# Designing a minibinder around a phenylalanine in a DUF4249 protein

A phenylalanine sits on an exposed strand of a DUF4249 family protein from Hymenobacter sp., and the starting 85-residue minibinder gathered its own hydrophobic side chains around that ring. None of these binders was made or assayed, so every structure and binding outcome here is a prediction.

Target: MYFTESMGMNVGTAIVPTFIPIDSVKYKFNNLTGSNRKAYFLTKWTDPAATTDFYRIMLHKGKPANNSETDADIRDRLFNGQPYAQVTRYRFNPNDTVTATLYHVDTLYFDFRQSIRDARNANGNPFSQPSSIHSTVRGGIGVFTVLVKDQKTLILK

Starting binder: HFSEKELKLIRKLIKILKKQAKKLSKIDANKVIKFTEEDANLDDDDDDDDLDDITVSVKEDKGNGLREIKVSKKNIEVLLIILFN

The predicted pose of the binder on its target:
């Protein structure tokens, strides 16, 4: 077992990100009828100007324990210091309960997630080449981190 | 589908993560926190007074060995993702 036997000492350290609130959430239905009537969902927040920041935005139907409908990692290269909006395609049904979760994350967590996606795209199995994974834990593959979140919930009526 | 060894380790990791979550708030920005095995061994009496507003989630990613251990308090999540072999 990678983790237990190398963990006799320290696992790692993490830097706590600042709190970034969601400024607003919105939705709008298309003009179609019946089963084709769908809404997009929009989440807005404001990026601090003084820092390079990384985010994870998730949308869930119902409780966040469910599988996410949207899960995106966002880097502030294009919108540093400005308002940002993440918007979905028309995919939500009437009467869905949608919860948006905005995570402010540290750089190393963002890099870990990117390395998993990159390895998966290259091989299908990201753990066939462990050296390609940008881990933050000693003696294994993984990450220790702190996420700081805000959440908003709407019922799409 | 956790073995007895994995469950023992997961319980230990949950204790460590709970201690970190208790100490943190959204106003502790830029604080450096450490994750060490010693935190689980020394402070057994903290568990009984913190069950309100703390949630624990353990997930396994089917078929690839990744495990996610997450402890949440208010707007803070302390997260450990590791590969179990």

That phenylalanine was the target's F144, touched by the binder's L17, I33, F35, V78 and L80. Binder strand 1 paired with the target backbone from V11 to V16, while strand 4 ran along the target strand carrying F144. Each round mutated the current lead and was compared with it.

## The side chains around F144

In round 1, I33V/F35M/E37D was predicted to bind about as well as the starting design, which remained the lead. The shorter V33 lost target V16 but kept F144 and its backbone hydrogen bond to A14. M35 reproduced the phenylalanine's contacts with target V11 and F144, and D37 settled against target G8. Both strand positions stayed hydrophobic, which may explain the tolerance.

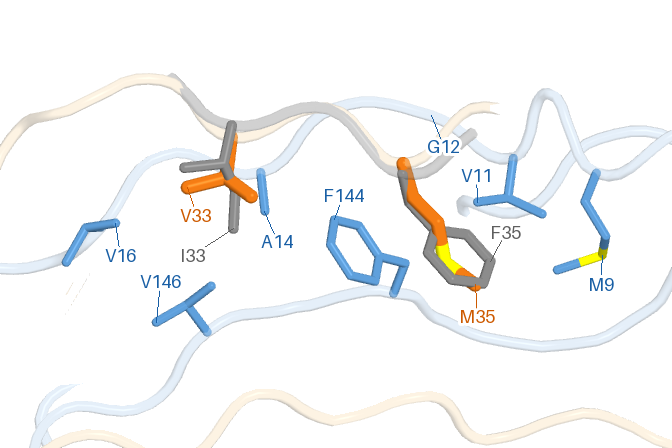
F35M and I33V near target V11, V16 and F144, with old side chains in gray, new ones in orange and target residues in blue. Here and below, any dashes link polar atoms that lie close in one sampled model; a bond that most other predictions lack is treated as absent in the text.

Round 2 tried L24T/K59I/S72F and was predicted to bind worse. The binder's loop residue L24 had rested on target V146, a contact the smaller, more polar threonine gave up. Positions 59 and 72 only grazed the target before and after. Around target F144, binder L13 and I16 replaced L17 and V78, so the hydrophobic packing shifted beyond the mutated sites.

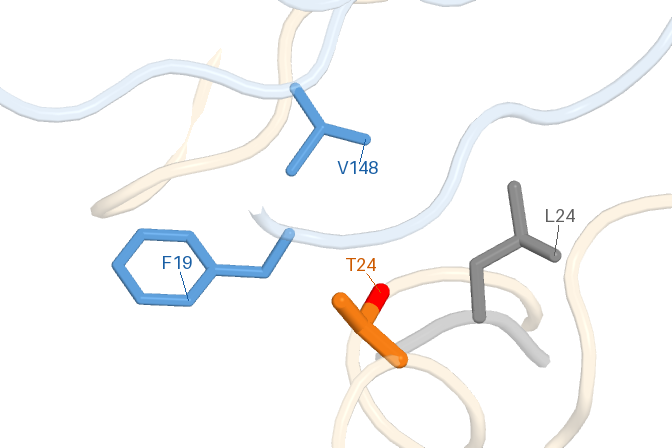
L24T near target F19 and V148, with the old binder laid onto the new pose.

V32E/V78P/L80Y, in round 3, left predicted binding essentially unchanged and was not kept. E32 loosened its contact with target T13, and P78 slipped off F144. The larger Y80 held F144 and also reached target V137, while binder I76 picked up V148. These gains may have offset the losses.

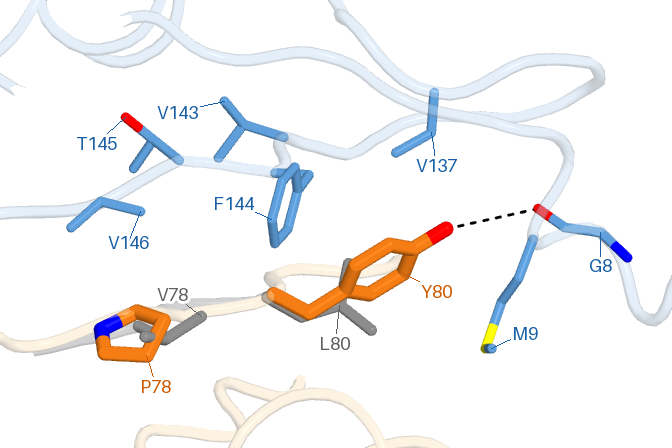
L80Y and V78P beside target V137, F144 and V146.

## Along the paired strands

Round 4 introduced L9K/N30G/L83V, which was predicted to bind better and became the current lead. K9, in helix 1, gave up the leucine's packing on target M1 and T4. G30 preserved the backbone hydrogen bond to target V16, which needs no side chain. V83 lost target F127 but still packed against and hydrogen-bonded to I141. Valine suits strands well, but the contacts, mostly losses, did not explain the gain.

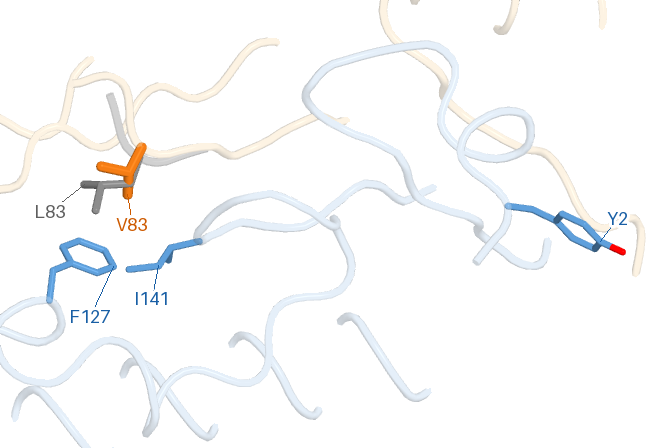
L83V with target Y2, F127 and I141.

Predicted binding weakened in round 5 with D39R/E77Q/L79F. Binder E77 had formed a salt bridge with target K149 and a hydrogen bond with Y103, and neutral glutamine made neither. F79 kept the leucine's contacts with target Y109 and T145, though neighboring binder I81 lost F112. Position 39 stayed off the target. Losing the charge pair was a plausible cause.

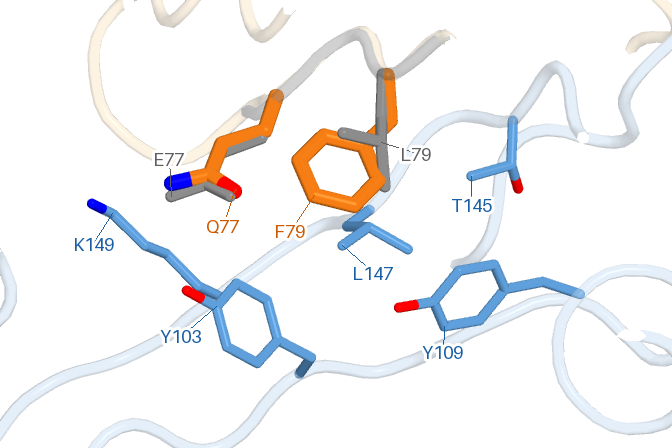
E77Q and L79F among target Y103, Y109, T145 and K149.

The round 6 design, I27L/A29Y/I33M, was also predicted to bind worse. Binder position 27 made no lasting contact either way, while Y29 spread beyond target T18 onto P17, F19 and V148. M33 kept its backbone bond but traded packing on target A14, F144 and V146 for V16. Withdrawing from that hydrophobic center may have cost more than the tyrosine added.

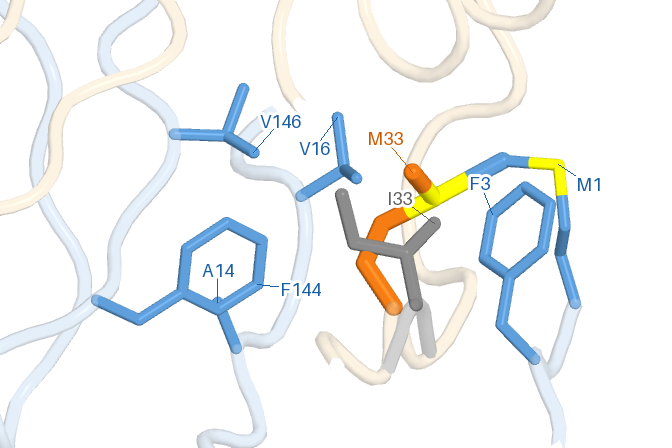
I33M near target A14, V16, F144 and V146.

With E37I/L66I/V78S in round 7, the binder was predicted to bind less well. In the current lead, E37 lay against target G8 and N10 and hydrogen-bonded to the backbone at M9 and N10. Isoleucine, with no polar side chain, merely brushed G8. I66 still touched target F127, and S78 left F144. Since P78 had left that ring without a net penalty, the loss at the target loop seemed the likelier cause.

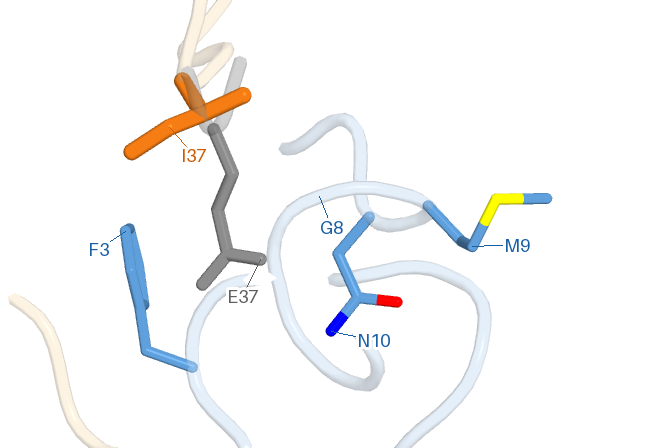
E37I beside the target's G8, M9 and N10.

Round 8, A40K/E77D/L79Q, made no appreciable difference to predicted binding, and the lead stayed. D77 lost target Y103 but retained the salt bridge to K149. Q79 kept its backbone bond to target T145 while giving up packing on Y109 and T145, and position 40 remained out of contact. Set beside round 5, this suggested that the negative charge at 77 mattered more than its reach.

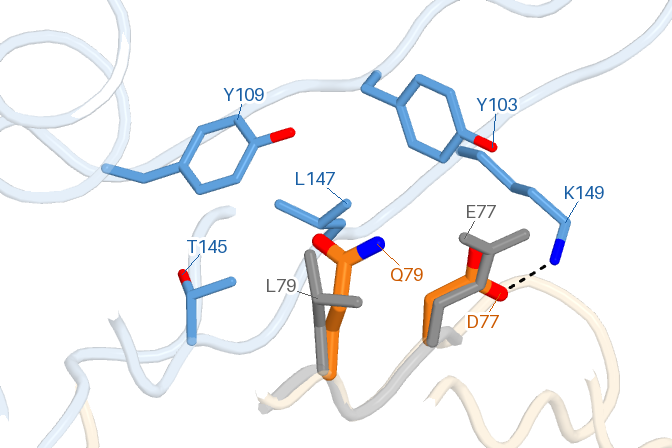
E77D and L79Q near target Y103, Y109, T145 and K149.

F35W/E77Y/I82P came in round 9 and was predicted to bind far worse. The binder could not be placed reliably, so its new contacts were unknown. Tryptophan added bulk where F35 had met target N10, V11 and F144, and tyrosine removed the charge facing K149. Proline, which lacks a backbone NH, replaced a barely contacting isoleucine within strand 4. Any of these could have disrupted the interface.

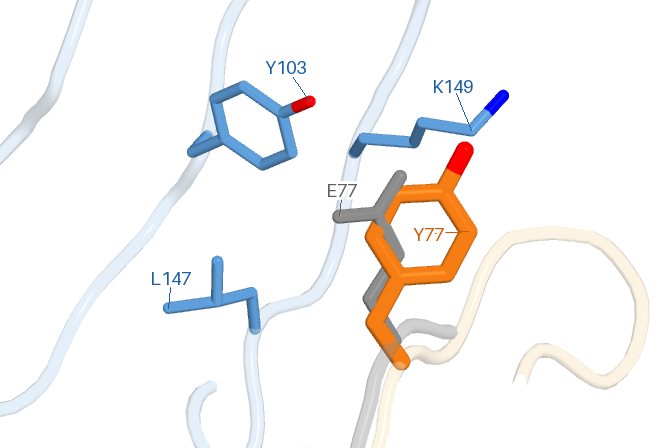
E77Y with target Y103, L147 and K149.

## The hydrophobic center and its rim

In round 10, D39N/L66S/L80A was predicted to bind much like the current lead and was not adopted. Despite their small size, S66 still touched target F127 and A80 still touched F144. N39 stayed clear of the target. Binder I33 and V78 lost F144 while L13 gained it, suggesting that the cluster could rearrange around a smaller residue at 80.

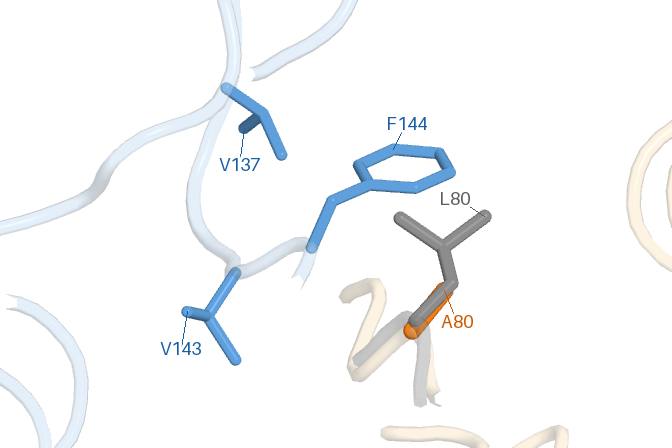
L80A next to target V137, V143 and F144.

Round 11 combined L17F/A29I/D39E and lowered predicted binding. F17 still met target F144, I29 lost the alanine's contact with T18, and E39 made none. The whole binder shifted, taking its I33 off target F144 and V146 and breaking the backbone bond between binder F35 and target G12. The extra bulk at 17 or 29 may have pushed it out of place.

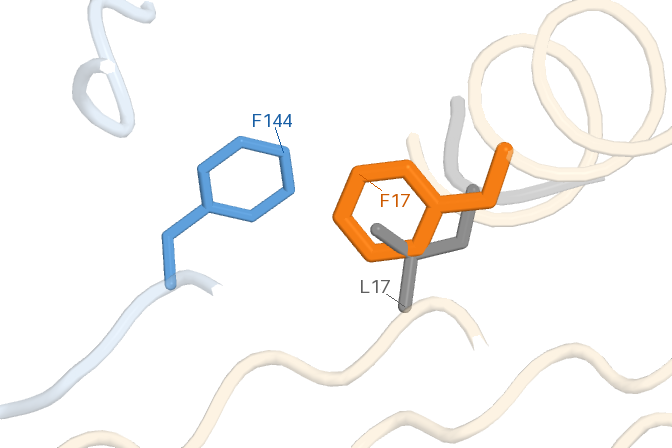
L17F beside target F144.

A large drop in predicted binding followed I33F/E37D/K59E in round 12. F33 kept target F144 and the backbone bond to A14, but no longer packed on A14 or V146. The shorter D37 lost the glutamate's hydrogen bonds to the target loop, and E59 lost a faint touch on target A65. E37D had been tolerated in round 1, but E37 had not yet formed those bonds then.

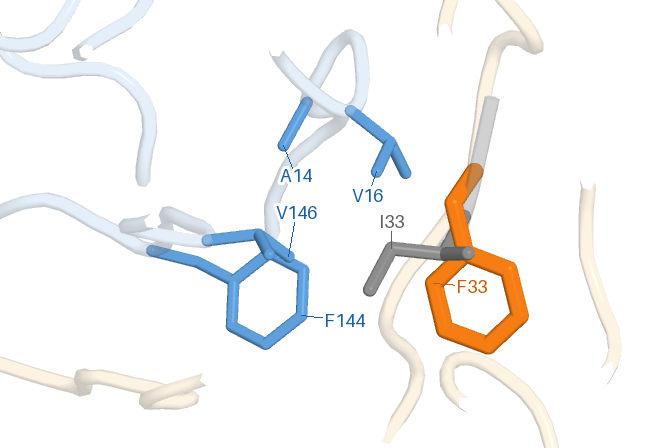
I33F among target A14, V16, F144 and V146.

## The flanking loops and the face toward F112

Round 13's K9Y/N75H/I82L was predicted to bind better and took over as the current lead. H75 kept the asparagine's contact with target F19 and its backbone bond to K149, and its ring may have suited that aromatic neighbor. L82 now packed against target N10, which Y9 only brushed. Elsewhere, binder K26 reached target F19 and L66 reached I116, while I33 lost V146. No single mutation could be credited.

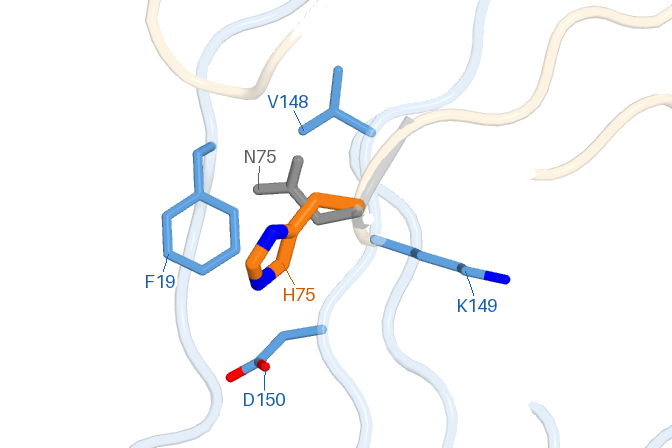
N75H near target F19, V148 and K149.

K18A/F35L/I81T, in round 14, was predicted to bind worse. Binder I81 had packed on target F112, and threonine lost that contact while keeping the backbone bond to V143. L35 held target F144 but exchanged N10 for V11, and binder E37 lost packing and hydrogen bonds at N10. Position 18 was off the interface. Either the ring contact or the loop contacts could have accounted for the decline.

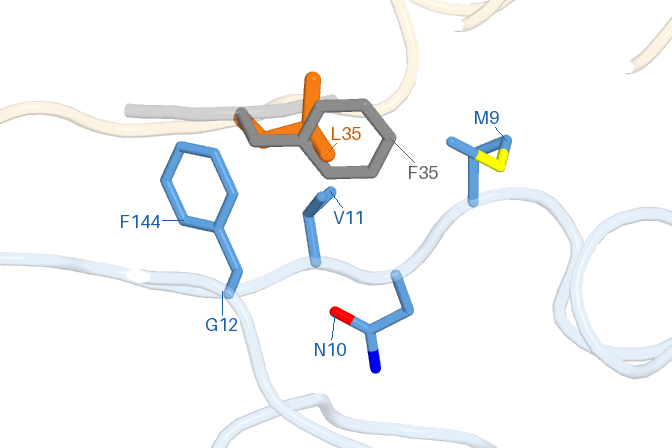
F35L with target N10, V11, G12 and F144.

Round 15 tried I14A/L17Q/I81T, again with weaker predicted binding. T81 once more missed target F112, and polar Q17 left F144. Binder position 14 touched nothing on the target in either form. The salt bridge from binder D61 to target R120 disappeared too. New contacts with target F127 and F3 apparently did not make up for these losses.

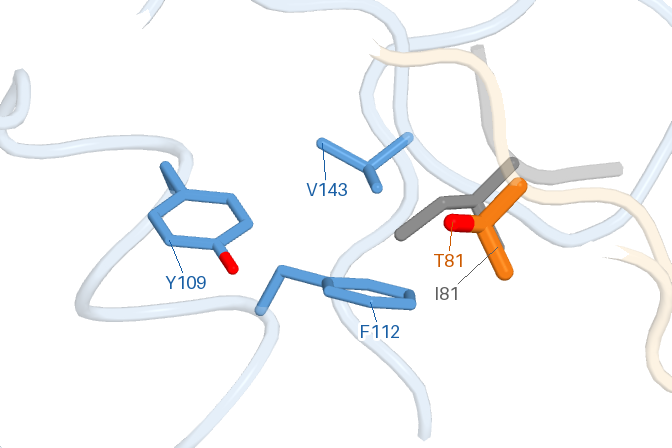
I81T beside target Y109, F112 and V143.

In round 16, L24R/I33V/I81S was predicted to bind far worse. Charged R24 barely reached target V16, where leucine had covered both V16 and V146. V33 lost target F144 and even its backbone bond to A14, while S81 lost F112. Valine at 33 had been tolerated in round 1, so stripping several hydrophobic contacts together was probably the problem.

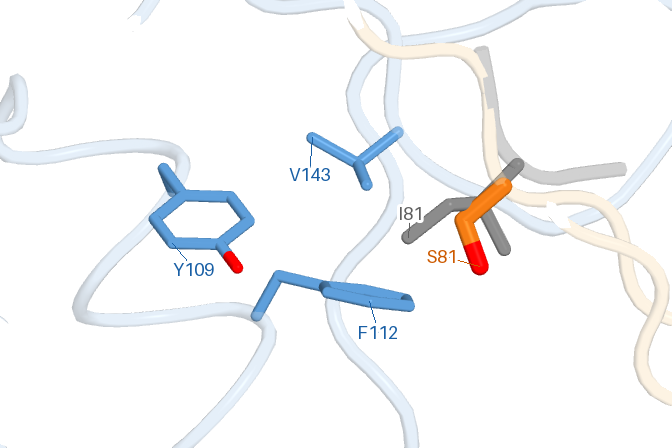
I81S near target Y109, F112 and V143.

## What this surface wants

The best design overall came from round 13 and was predicted to bind better than the start, with a confidently modelled interface. It carried L9Y/N30G/N75H/I82L/L83V.

Final binder: HFSEKELKYIRKLIKILKKQAKKLSKIDAGKVIKFTEEDANLDDDDDDDDLDDITVSVKEDKGNGLREIKVSKKHIEVLLILVFN

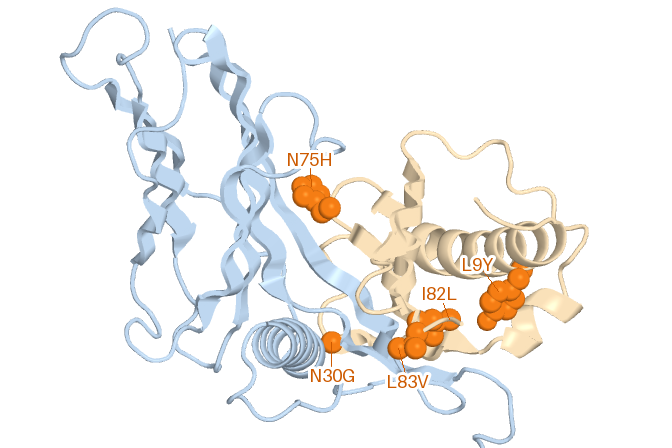
The whole final complex, with the target in pale blue, the binder in pale orange and side chains that differ from the start as orange spheres.

Because mutations always came in groups, preferences at single positions are inferences. The predictions favored a binder that paired with both target strands, through positions 30 to 35 and 75 to 83, and covered target F144 with hydrophobic side chains. That meant leucine at binder 17, isoleucine at 33 and phenylalanine or methionine at 35, with leucine at 24 against target V16 and V146. They also favored isoleucine at binder 81 against target F112, an acid at 77 facing K149, and glutamate at 37 for the loop around N10.

Binder position 80 tolerated both alanine and tyrosine, 79 tolerated glutamine, and 66 tolerated serine. The predictions argued against polar residues at 17, 24 or 81, extra bulk at 17, 29 or 33, and loss of the negative charge at 77.